Substitutions in a minibinder against a Streptomyces DUF6415 protein

The target is a DUF6415 family natural product biosynthesis protein from Streptomyces, and the sequence used here may be a single domain of it.

Target sequence: MHHPTEPFRAGEVELAALIAEATAAGRSLPPQRRLEQLDQRLRVELQRLAAIVQAHADGMNRGGRDWYCRDWALGATRNALRDPLATSVIPAAAHVAELGRLLGQLTGYVGKER

Starting binder, 71 residues: SDEDEVLRFLKERIEEAKDLLERYQADGFLSEEDLKALLKKLKRDKRRLREFKRFFGKDDEEDEEEEEERQ

This is the structural model for those sequences.
Amino acid sequence: MHHPTEPFRAGEVELAALIAEATAAGRSLPPQRRLEQLDQRLRVELQRLAAIVQAHADGMNRGGRDWYCRDWALGATRNALRDPLATSVIPAAAHVAELGRLLGQLTGYVGKER
Amino acid sequence: SDEDEVLRFLKERIEEAKDLLERYQADGFLSEEDLKALLKKLKRDKRRLREFKRFFGKDDEEDEEEEEERQ
């Protein structure tokens, strides 16, 4: 249960909305222009959260279960960020959905690391 | 659990890729290049799922996969 204020609650709502729209992209198939906009926003947020999660993982026991789950997500994020957005809608939508799911996963790790 | 969330992530990605291929491959909406790219990603995700299961000792799930491959 969070204790919202206007700036804090607005930021959480905006991130949750981005995750939800991106994750649904493989089903909704938005136009390429919208996929490009989502892609740009997703990459910014993924880079920011990956740095936070990486710092937390660096303080964990390397090779442990909690470390491995975070290292796995960080690696999957790094791999997904290396690929440019596809120029056709169906593979681009699949990629945006992947980025959305990764952002959701990293957001969950950040929330657990208080 | 964190491991359950990774499994969910991979399973959902795999099912979504299968749905896209099923819906759009038969009608010719996917170019040959796009089809190959989606199939390559799908195979990679299936491999990632198997590797993740092995690390966390999900042997009963591996037994199910071996049975499917046998068929």
């Amino acid at each position: 249960m969070h204790h919202p204020t206007e700036p804090f609650r607005a930021g959480e709502v905006e991130l949750a909305a981005l995750i939800a729209e991106a994750t649904a992209a493989g089903r909704s198939l938005p136009p390429q222009r919208r996929l490009e906009q989502l892609d740009q926003r997703l990459r910014v947020e993924l880079q920011r959260l990956a740095a936070i999660v990486q710092a937390h993982a660096d303080g964990m026991n390397r090779g442990g279960r909690d470390w491995y789950c975070r290292d796995w997500a960080l690696g999957a994020t790094r791999n997904a960020l290396r690929d440019p957005l596809a120029t056709s809608v169906i593979p681009a939508a699949a990629h945006v959905a992947e980025l959305g799911r990764l952002l959701g996963q990293l957001t969950g790790y950040v929330g657990k690391e208080r | 659990s964190d491991e359950d969330e990774v499994l969910r992530f991979l399973k959902e990605r795999i099912e979504e890729a299968k749905d896209l291929l099923e819906r759009y491959q038969a009608d010719g909406f996917l170019s040959e290049e796009d089809l190959k790219a989606l199939l390559k990603k799908l195979k990679r995700d299936k491999r990632r799922l198997r590797e993740f299961k092995r690390f966390f000792g999900k042997d009963d799930e591996e037994d199910e996969e071996e049975e499917e491959e046998r068929q």

The site is mostly helical. At one end, target Tyr68, Cys69 and Trp72 form a nonpolar surface bordered by Arg65, Asp66, Arg70 and Lys112. Target Glu98 and Arg101 occupy the middle, and Gly26, Leu29, Ile90 and Ala94 lie at the other end. The binder lays two helices and their connecting loop along this surface.

All structures and outcomes here come from computational prediction, with no assay behind them. Each candidate is built from the best design so far, the incumbent, and compared with it.

Candidate 1. Arginine 13 to phenylalanine and leucine 20 to proline, both in the binder's first helix, are predicted to be strongly deleterious. Phe13 lies against target Glu98 and Arg101 but cannot keep the salt bridge that Arg13 makes to Glu98. Pro20 hardly reaches target Ile90, which the leucine rests on. Proline also lacks a backbone amide hydrogen and tends to disrupt the middle of a helix, making it the likelier cause, though the pair cannot be separated. Neither substitution is kept.

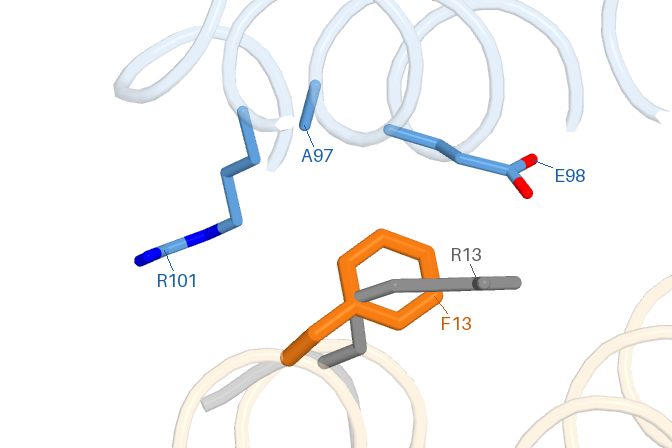
Binder arginine 13 to phenylalanine, with the old side chain in gray, the new one in orange, and target Ala97, Glu98 and Arg101 in blue. Only one of the repeated predictions is pictured each time, with dashes for its possible hydrogen bonds; the discussion ignores those that don't recur across predictions.

Candidate 2. Glutamate 16 to tryptophan in the first helix and phenylalanine 56 to tyrosine in the second give a much poorer predicted binder. In the incumbent, Glu16 forms a salt bridge with target Arg101, and Phe56 sits against target Arg65, Tyr68 and Cys69. The candidate cannot be placed reliably on the target, so there are no new contacts to interpret. The bulky indole may fit badly, but that is conjecture. The starting design stays.

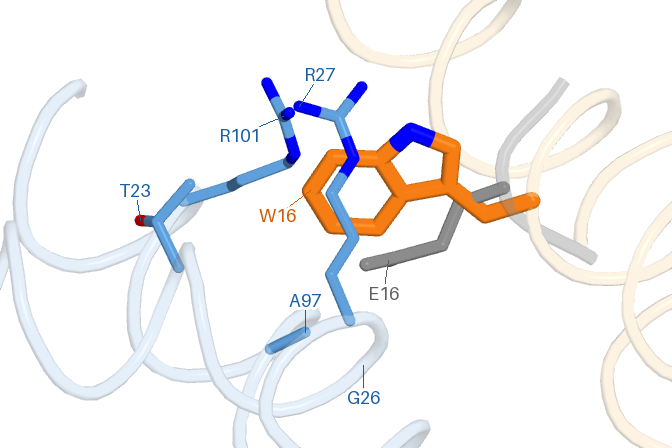
Binder glutamate 16 to tryptophan, shown with target Thr23, Gly26, Arg27, Ala97 and Arg101.

Candidate 3. Leucine 30 to phenylalanine in the binder's loop, together with phenylalanine 56 to methionine, is predicted to be deleterious. Leu30 touches target Ile90, whereas Phe30 finds no stable partner, and binder Tyr24 loses its contact with target Leu29. Met56 still meets target Arg65 and Tyr68 but not Cys69. Packing thins at both ends of the interface, and either loss could matter. Both substitutions are dropped.

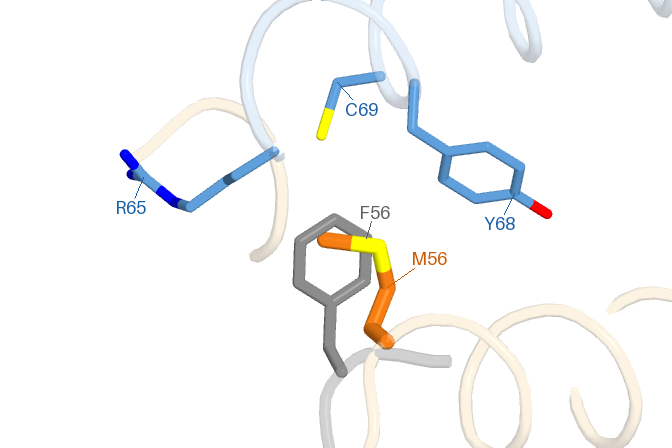
Binder phenylalanine 56 to methionine, beside target Arg65, Tyr68 and Cys69.

Candidate 4. With leucine 10 to asparagine and leucine 20 to valine, both in the first helix, the design is a poorer predicted binder. The leucines rest on target Trp72 and Ile90 respectively, and their replacements only graze those residues. Binder Phe9 also comes off Trp72, and binder Asp2 off target Cys69 and Tyr109. A new salt bridge from binder Glu5 to target Lys112 apparently does not make up for the reduced nonpolar burial. The incumbent stands.

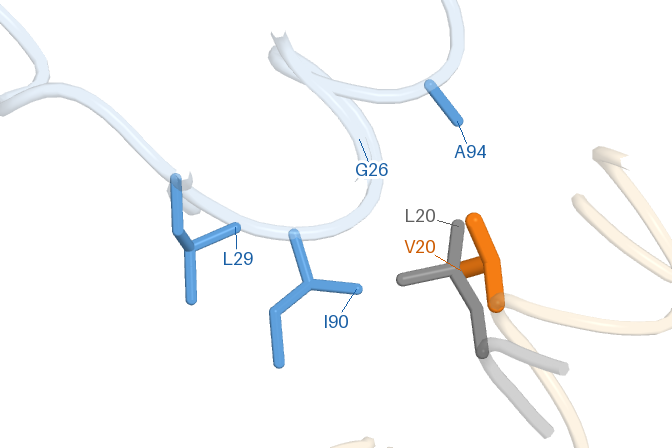
Binder leucine 20 to valine, with target Gly26, Leu29, Ile90 and Ala94.

Candidate 5. Leucine 30 to tyrosine in the loop and phenylalanine 55 to valine in the second helix have a large deleterious effect in the prediction. Val55 keeps the contact with target Tyr68. Tyr30, like Phe30 before it, leaves target Ile90, and binder Tyr24 again separates from target Leu29, although contacts with target Asp83, Pro91 and Ala94 appear elsewhere. The repeated pattern suggests that an aromatic ring suits this loop position badly. Nothing is carried forward.

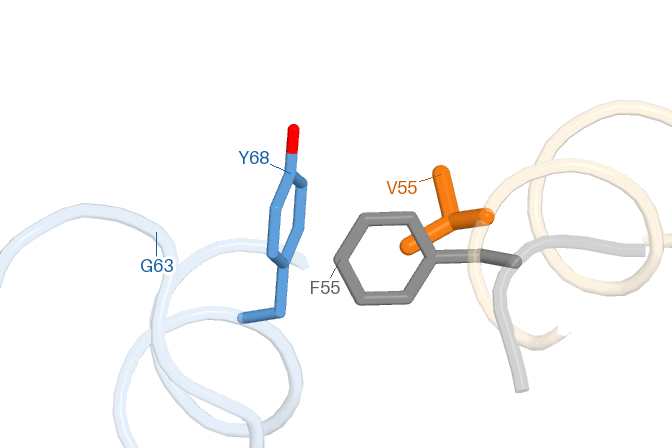
Binder phenylalanine 55 to valine, near target Gly63 and Tyr68.

Candidate 6. Glutamate 12 to glutamine and leucine 20 to methionine, both in the first helix, are predicted to be beneficial. Gln12 hydrogen-bonds to target Arg101 in place of a salt bridge. Met20 keeps the contact with target Ile90 and extends to Gly26 and Ala94, while binder Tyr24 gains a hydrogen bond to the Gly26 backbone. The longer, flexible methionine plausibly fills this patch better than a branched side chain, although its effect is not isolated. This candidate becomes the incumbent.

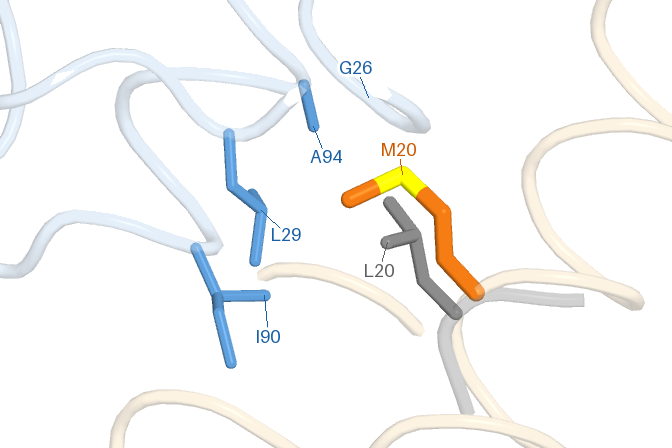
Binder leucine 20 to methionine, among target Gly26, Leu29, Ile90 and Ala94.

Candidate 7. Glutamate 16 to aspartate and tyrosine 24 to phenylalanine, again in the first helix, make a far poorer predicted binder. Asp16 still pairs with target Arg101, and Phe24 still covers target Leu29 and Ile90. The visible loss is the hydrogen bond to the backbone of target Gly26, as the ring no longer has a hydroxyl. That bond may anchor this end of the helix, though the shorter reach and lower helix propensity of aspartate could also contribute. The pair is discarded.

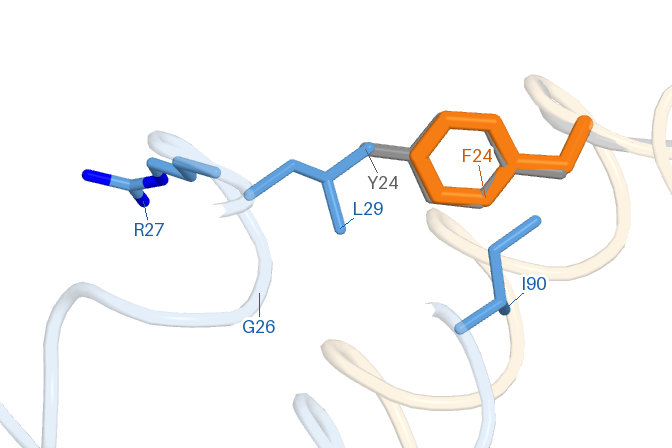
Binder tyrosine 24 to phenylalanine, with target Gly26, Arg27, Leu29 and Ile90.

Candidate 8. The prediction for phenylalanine 9 to histidine in the first helix, with glutamine 71 to asparagine at the binder's C terminus, is deleterious. Phe9 nestles among target Trp72, Arg101, Leu102 and Gln105, while the smaller, more polar histidine retains only Arg101. Binder residue 71 has no lasting contact with the target in either form, so the lost packing at position 9 is the more probable explanation. The incumbent is unchanged.

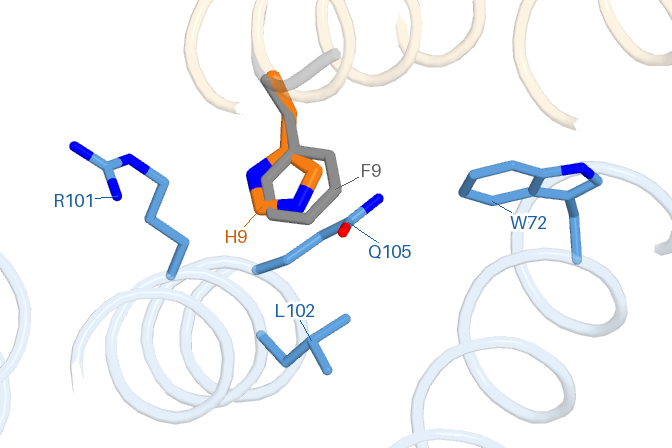
Binder phenylalanine 9 to histidine, with target Trp72, Arg101, Leu102 and Gln105.

Candidate 9. Glutamate 3 to lysine and glutamate 16 to serine, both in the first helix, are predicted to be highly deleterious. Lys3 puts a positive charge next to target Arg65, where the glutamate has a salt bridge. Ser16 scarcely reaches target Arg101, which also loses its hydrogen bond to binder Gln12. Repulsion at one arginine and the loss of polar partners at the other could together account for the drop. Neither substitution is retained.

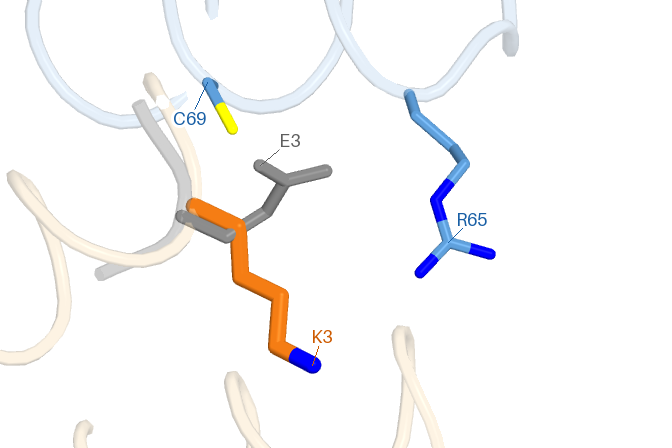
Binder glutamate 3 to lysine, next to target Arg65 and Cys69.

Candidate 10. Phenylalanine 52 to tyrosine and phenylalanine 55 to tyrosine, in the second helix, yield a poorer predicted binder. Both rings remain on target Tyr68, but residue 52 no longer meets target Trp72. A hydroxyl is costly to bury without a hydrogen-bond partner, and it may shift the ring off this aromatic surface. The incumbent keeps both phenylalanines.

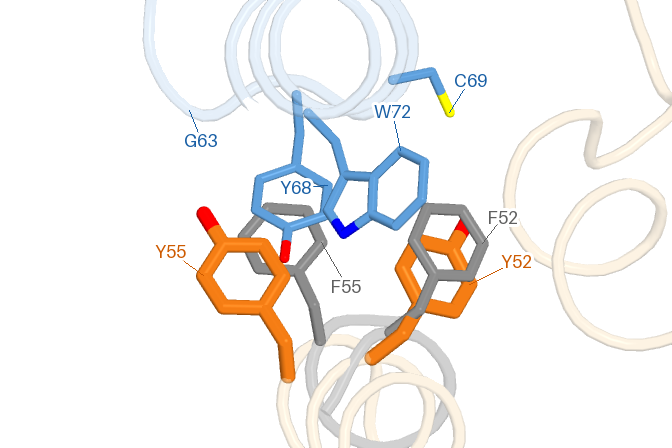
Binder phenylalanines 52 and 55 to tyrosine, with target Gly63, Tyr68, Cys69 and Trp72.

Candidate 11. Aspartate 2 to alanine in the first helix and leucine 38 to glutamate in the second are predicted to be severely deleterious. In the incumbent, Asp2 forms salt bridges with target Arg70 and Lys112 and lies against Cys69 and Tyr109, while binder Leu38 brushes target Ile90 and Ala94. No dependable complex emerges for the candidate. Removing the salt bridges and placing a charge by a nonpolar patch are both possible causes. The candidate is set aside.

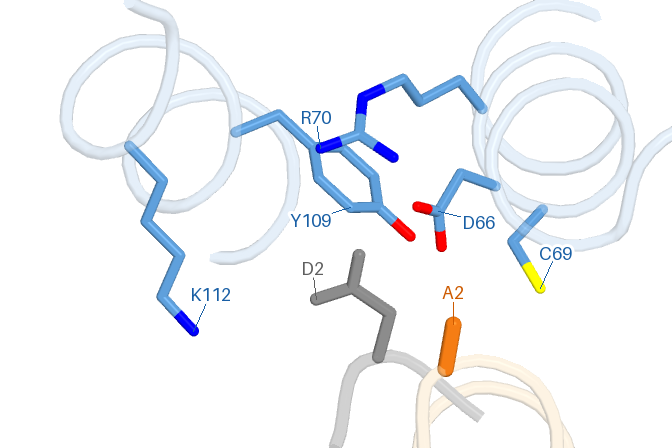
Binder aspartate 2 to alanine, shown with target Asp66, Cys69, Arg70, Tyr109 and Lys112.

Candidate 12. Glutamine 12 to isoleucine with phenylalanine 56 to tyrosine is predicted to be neutral. Ile12 exchanges the hydrogen bond to target Arg101 for packing against the same residue. Tyr56 holds target Arg65 and Tyr68 and gives up Cys69. Its tolerance here points to Trp16 as the likelier problem in candidate 2, although the backgrounds differ. The incumbent stays.

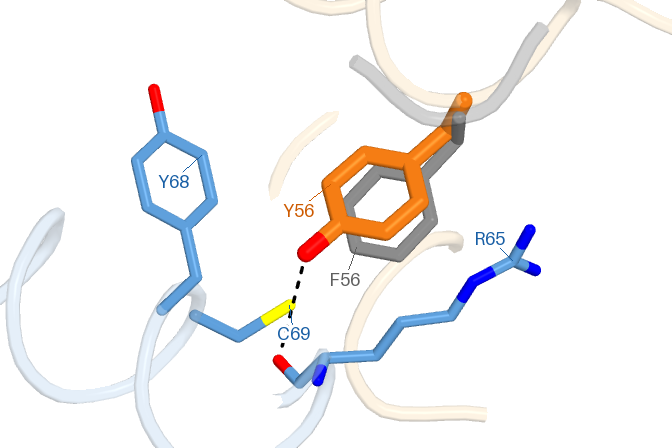
Binder phenylalanine 56 to tyrosine, beside target Arg65, Tyr68 and Cys69.

Candidate 13. Glutamate 5 to aspartate and arginine 13 to methionine, both in the first helix, produce a better predicted binder. Glu5 only skims target Gln105 and Lys112, whereas Asp5 forms a salt bridge with Lys112. Met13 loses the salt bridge to target Glu98 but preserves the packing on Glu98 and Arg101, and binder Lys41 now touches target Ala94. The shorter acid may be better placed, and position 13 seems not to need a charge. Both substitutions enter the incumbent.

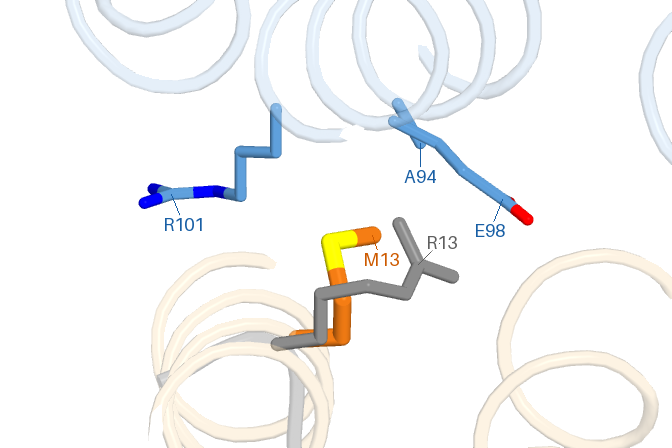
Binder arginine 13 to methionine, with target Ala94, Glu98 and Arg101.

Candidate 14. Phenylalanine 29 to isoleucine in the binder's loop and lysine 41 to arginine in its second helix are predicted to be beneficial. Ile29 settles against target Ile90, which Phe29 only grazes. Arg41 has the same target partners as the lysine, resting on Ala94 and pairing with Glu98. Binder Tyr24 adds a hydrogen bond to the backbone of target Arg27, and binder Ala37 meets target Pro91. This end of the interface appears to seat more closely, through either substitution or both, and both are carried forward.

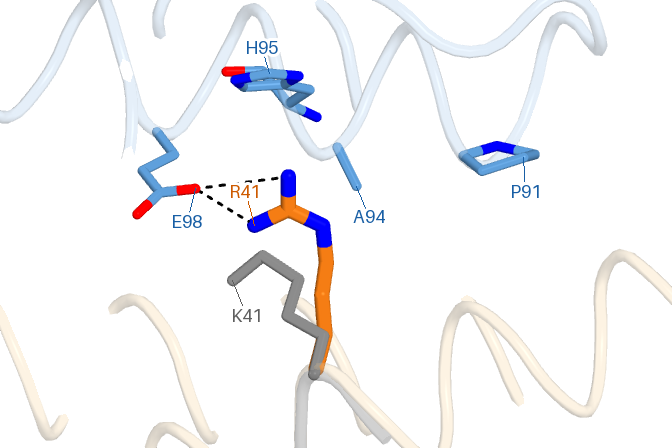
Binder lysine 41 to arginine, with target Pro91, Ala94, His95 and Glu98.

Candidate 15. Aspartate 2 to asparagine and methionine 13 to lysine leave a much poorer predicted binder. Asn2 stays on target Cys69 and Tyr109, but hydrogen bonds to Asp66 and Lys112 replace the salt bridges to Arg70 and Lys112. Lys13 pairs with target Glu98, while binder Arg44 loses its own bridge to that residue and binder Asp45 comes unfavorably close to it. The charge at position 2 probably matters, and the lysine may merely displace an existing partner. The incumbent holds.

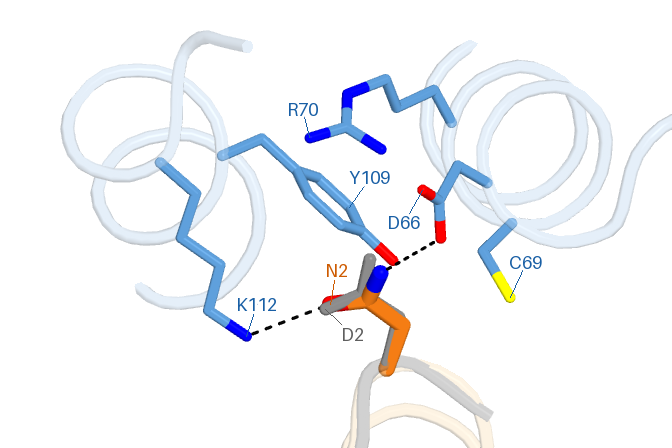
Binder aspartate 2 to asparagine, among target Asp66, Cys69, Arg70, Tyr109 and Lys112.

Candidate 16. Glutamate 3 to proline and glutamate 16 to glutamine leave predicted binding about the same. Pro3 keeps the contact with target Cys69 without the salt bridge to Arg65. Gln16 loses the bridge to target Arg101 and makes only glancing contacts, while binder Gln12 now packs against that arginine. Neither bridge seems essential, and proline is generally easier to accommodate in a helix's first turn than in its middle. The substitutions are not adopted.

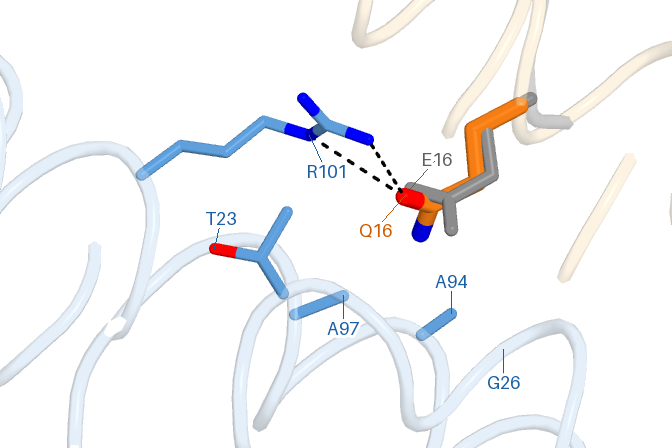
Binder glutamate 16 to glutamine, with target Thr23, Gly26, Ala94, Ala97 and Arg101.

Candidate 17. Glutamate 3 to serine with tyrosine 24 to lysine is predicted to be deleterious. Ser3 loses target Arg65 and hardly touches Cys69. Lys24 still lies on target Ile90, but the backbone hydrogen bonds to Gly26 and Arg27 and the packing on target Leu29 are gone. Binder Ile29 also slips off Ile90. Since the previous candidate tolerates losing the Glu3 salt bridge, the missing tyrosine is the stronger suspect. The incumbent remains.

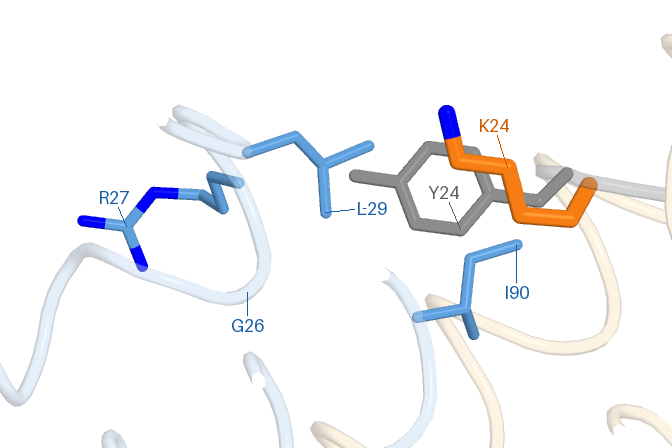
Binder tyrosine 24 to lysine, with target Gly26, Arg27, Leu29 and Ile90.

Candidate 18. Glutamate 3 to tyrosine and phenylalanine 55 to serine come out neutral in the prediction. Tyr3 has only faint contact with target Arg65 and Cys69, the glutamate's partners, and Ser55 no longer reaches target Tyr68. Both positions therefore look peripheral, which suggests that the drop in candidate 5 owes more to Tyr30 than to Val55. The incumbent is retained.

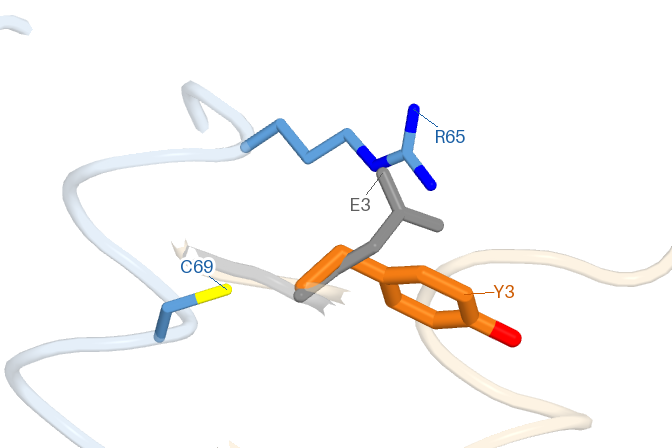
Binder glutamate 3 to tyrosine, next to target Arg65 and Cys69.

The best design overall is candidate 14, a far better predicted binder than the start, with a confidently modelled interface. It carries glutamate 5 to aspartate, glutamate 12 to glutamine, arginine 13 to methionine, leucine 20 to methionine, phenylalanine 29 to isoleucine and lysine 41 to arginine.

Final sequence: SDEDDVLRFLKQMIEEAKDMLERYQADGILSEEDLKALLKRLKRDKRRLREFKRFFGKDDEEDEEEEEERQ

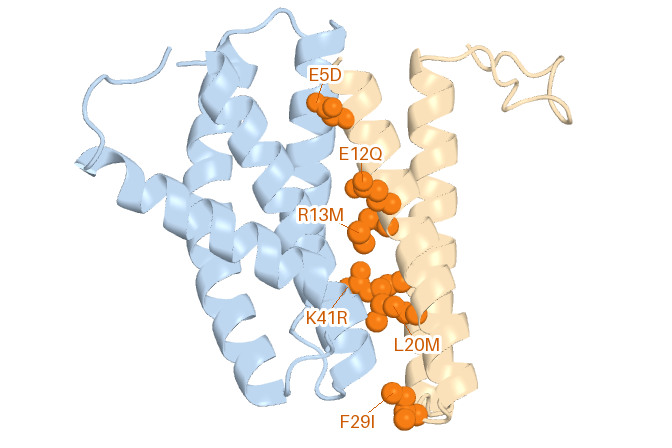
The whole final complex, with the target in pale blue, the binder in pale orange and the side chains that differ from the start as orange spheres.

Because substitutions come in pairs, the preferences at single positions are inferences. Around target Ile90, the predictions favor aliphatic side chains on the binder: methionine at 20, isoleucine at 29 and leucine at 30. Beside them they favor Tyr24, whose ring packs while its hydroxyl can bond to the target backbone. Around target Trp72, they favor binder Phe9, Leu10 and Phe52 over more polar replacements. Charge is favored in particular places, with binder Asp2 and Asp5 facing the target's Arg70 and Lys112 patch, and binder Arg41, Arg44 and Arg48 facing target Glu98. Uncharged Gln12 and Met13 on the binder suit the surface around target Arg101.

Binder positions 3, 12 and 55 appear more permissive, and glutamine at 16 and tyrosine at 56 seem tolerated. The predictions argue against proline in mid-helix, aromatic rings at 30, lysine at 3 or 13, and tryptophan or short side chains at 16. Glutamate at 38 is also suspect, as is any substitution that removes the negative charge at 2 or the tyrosine hydroxyl at 24.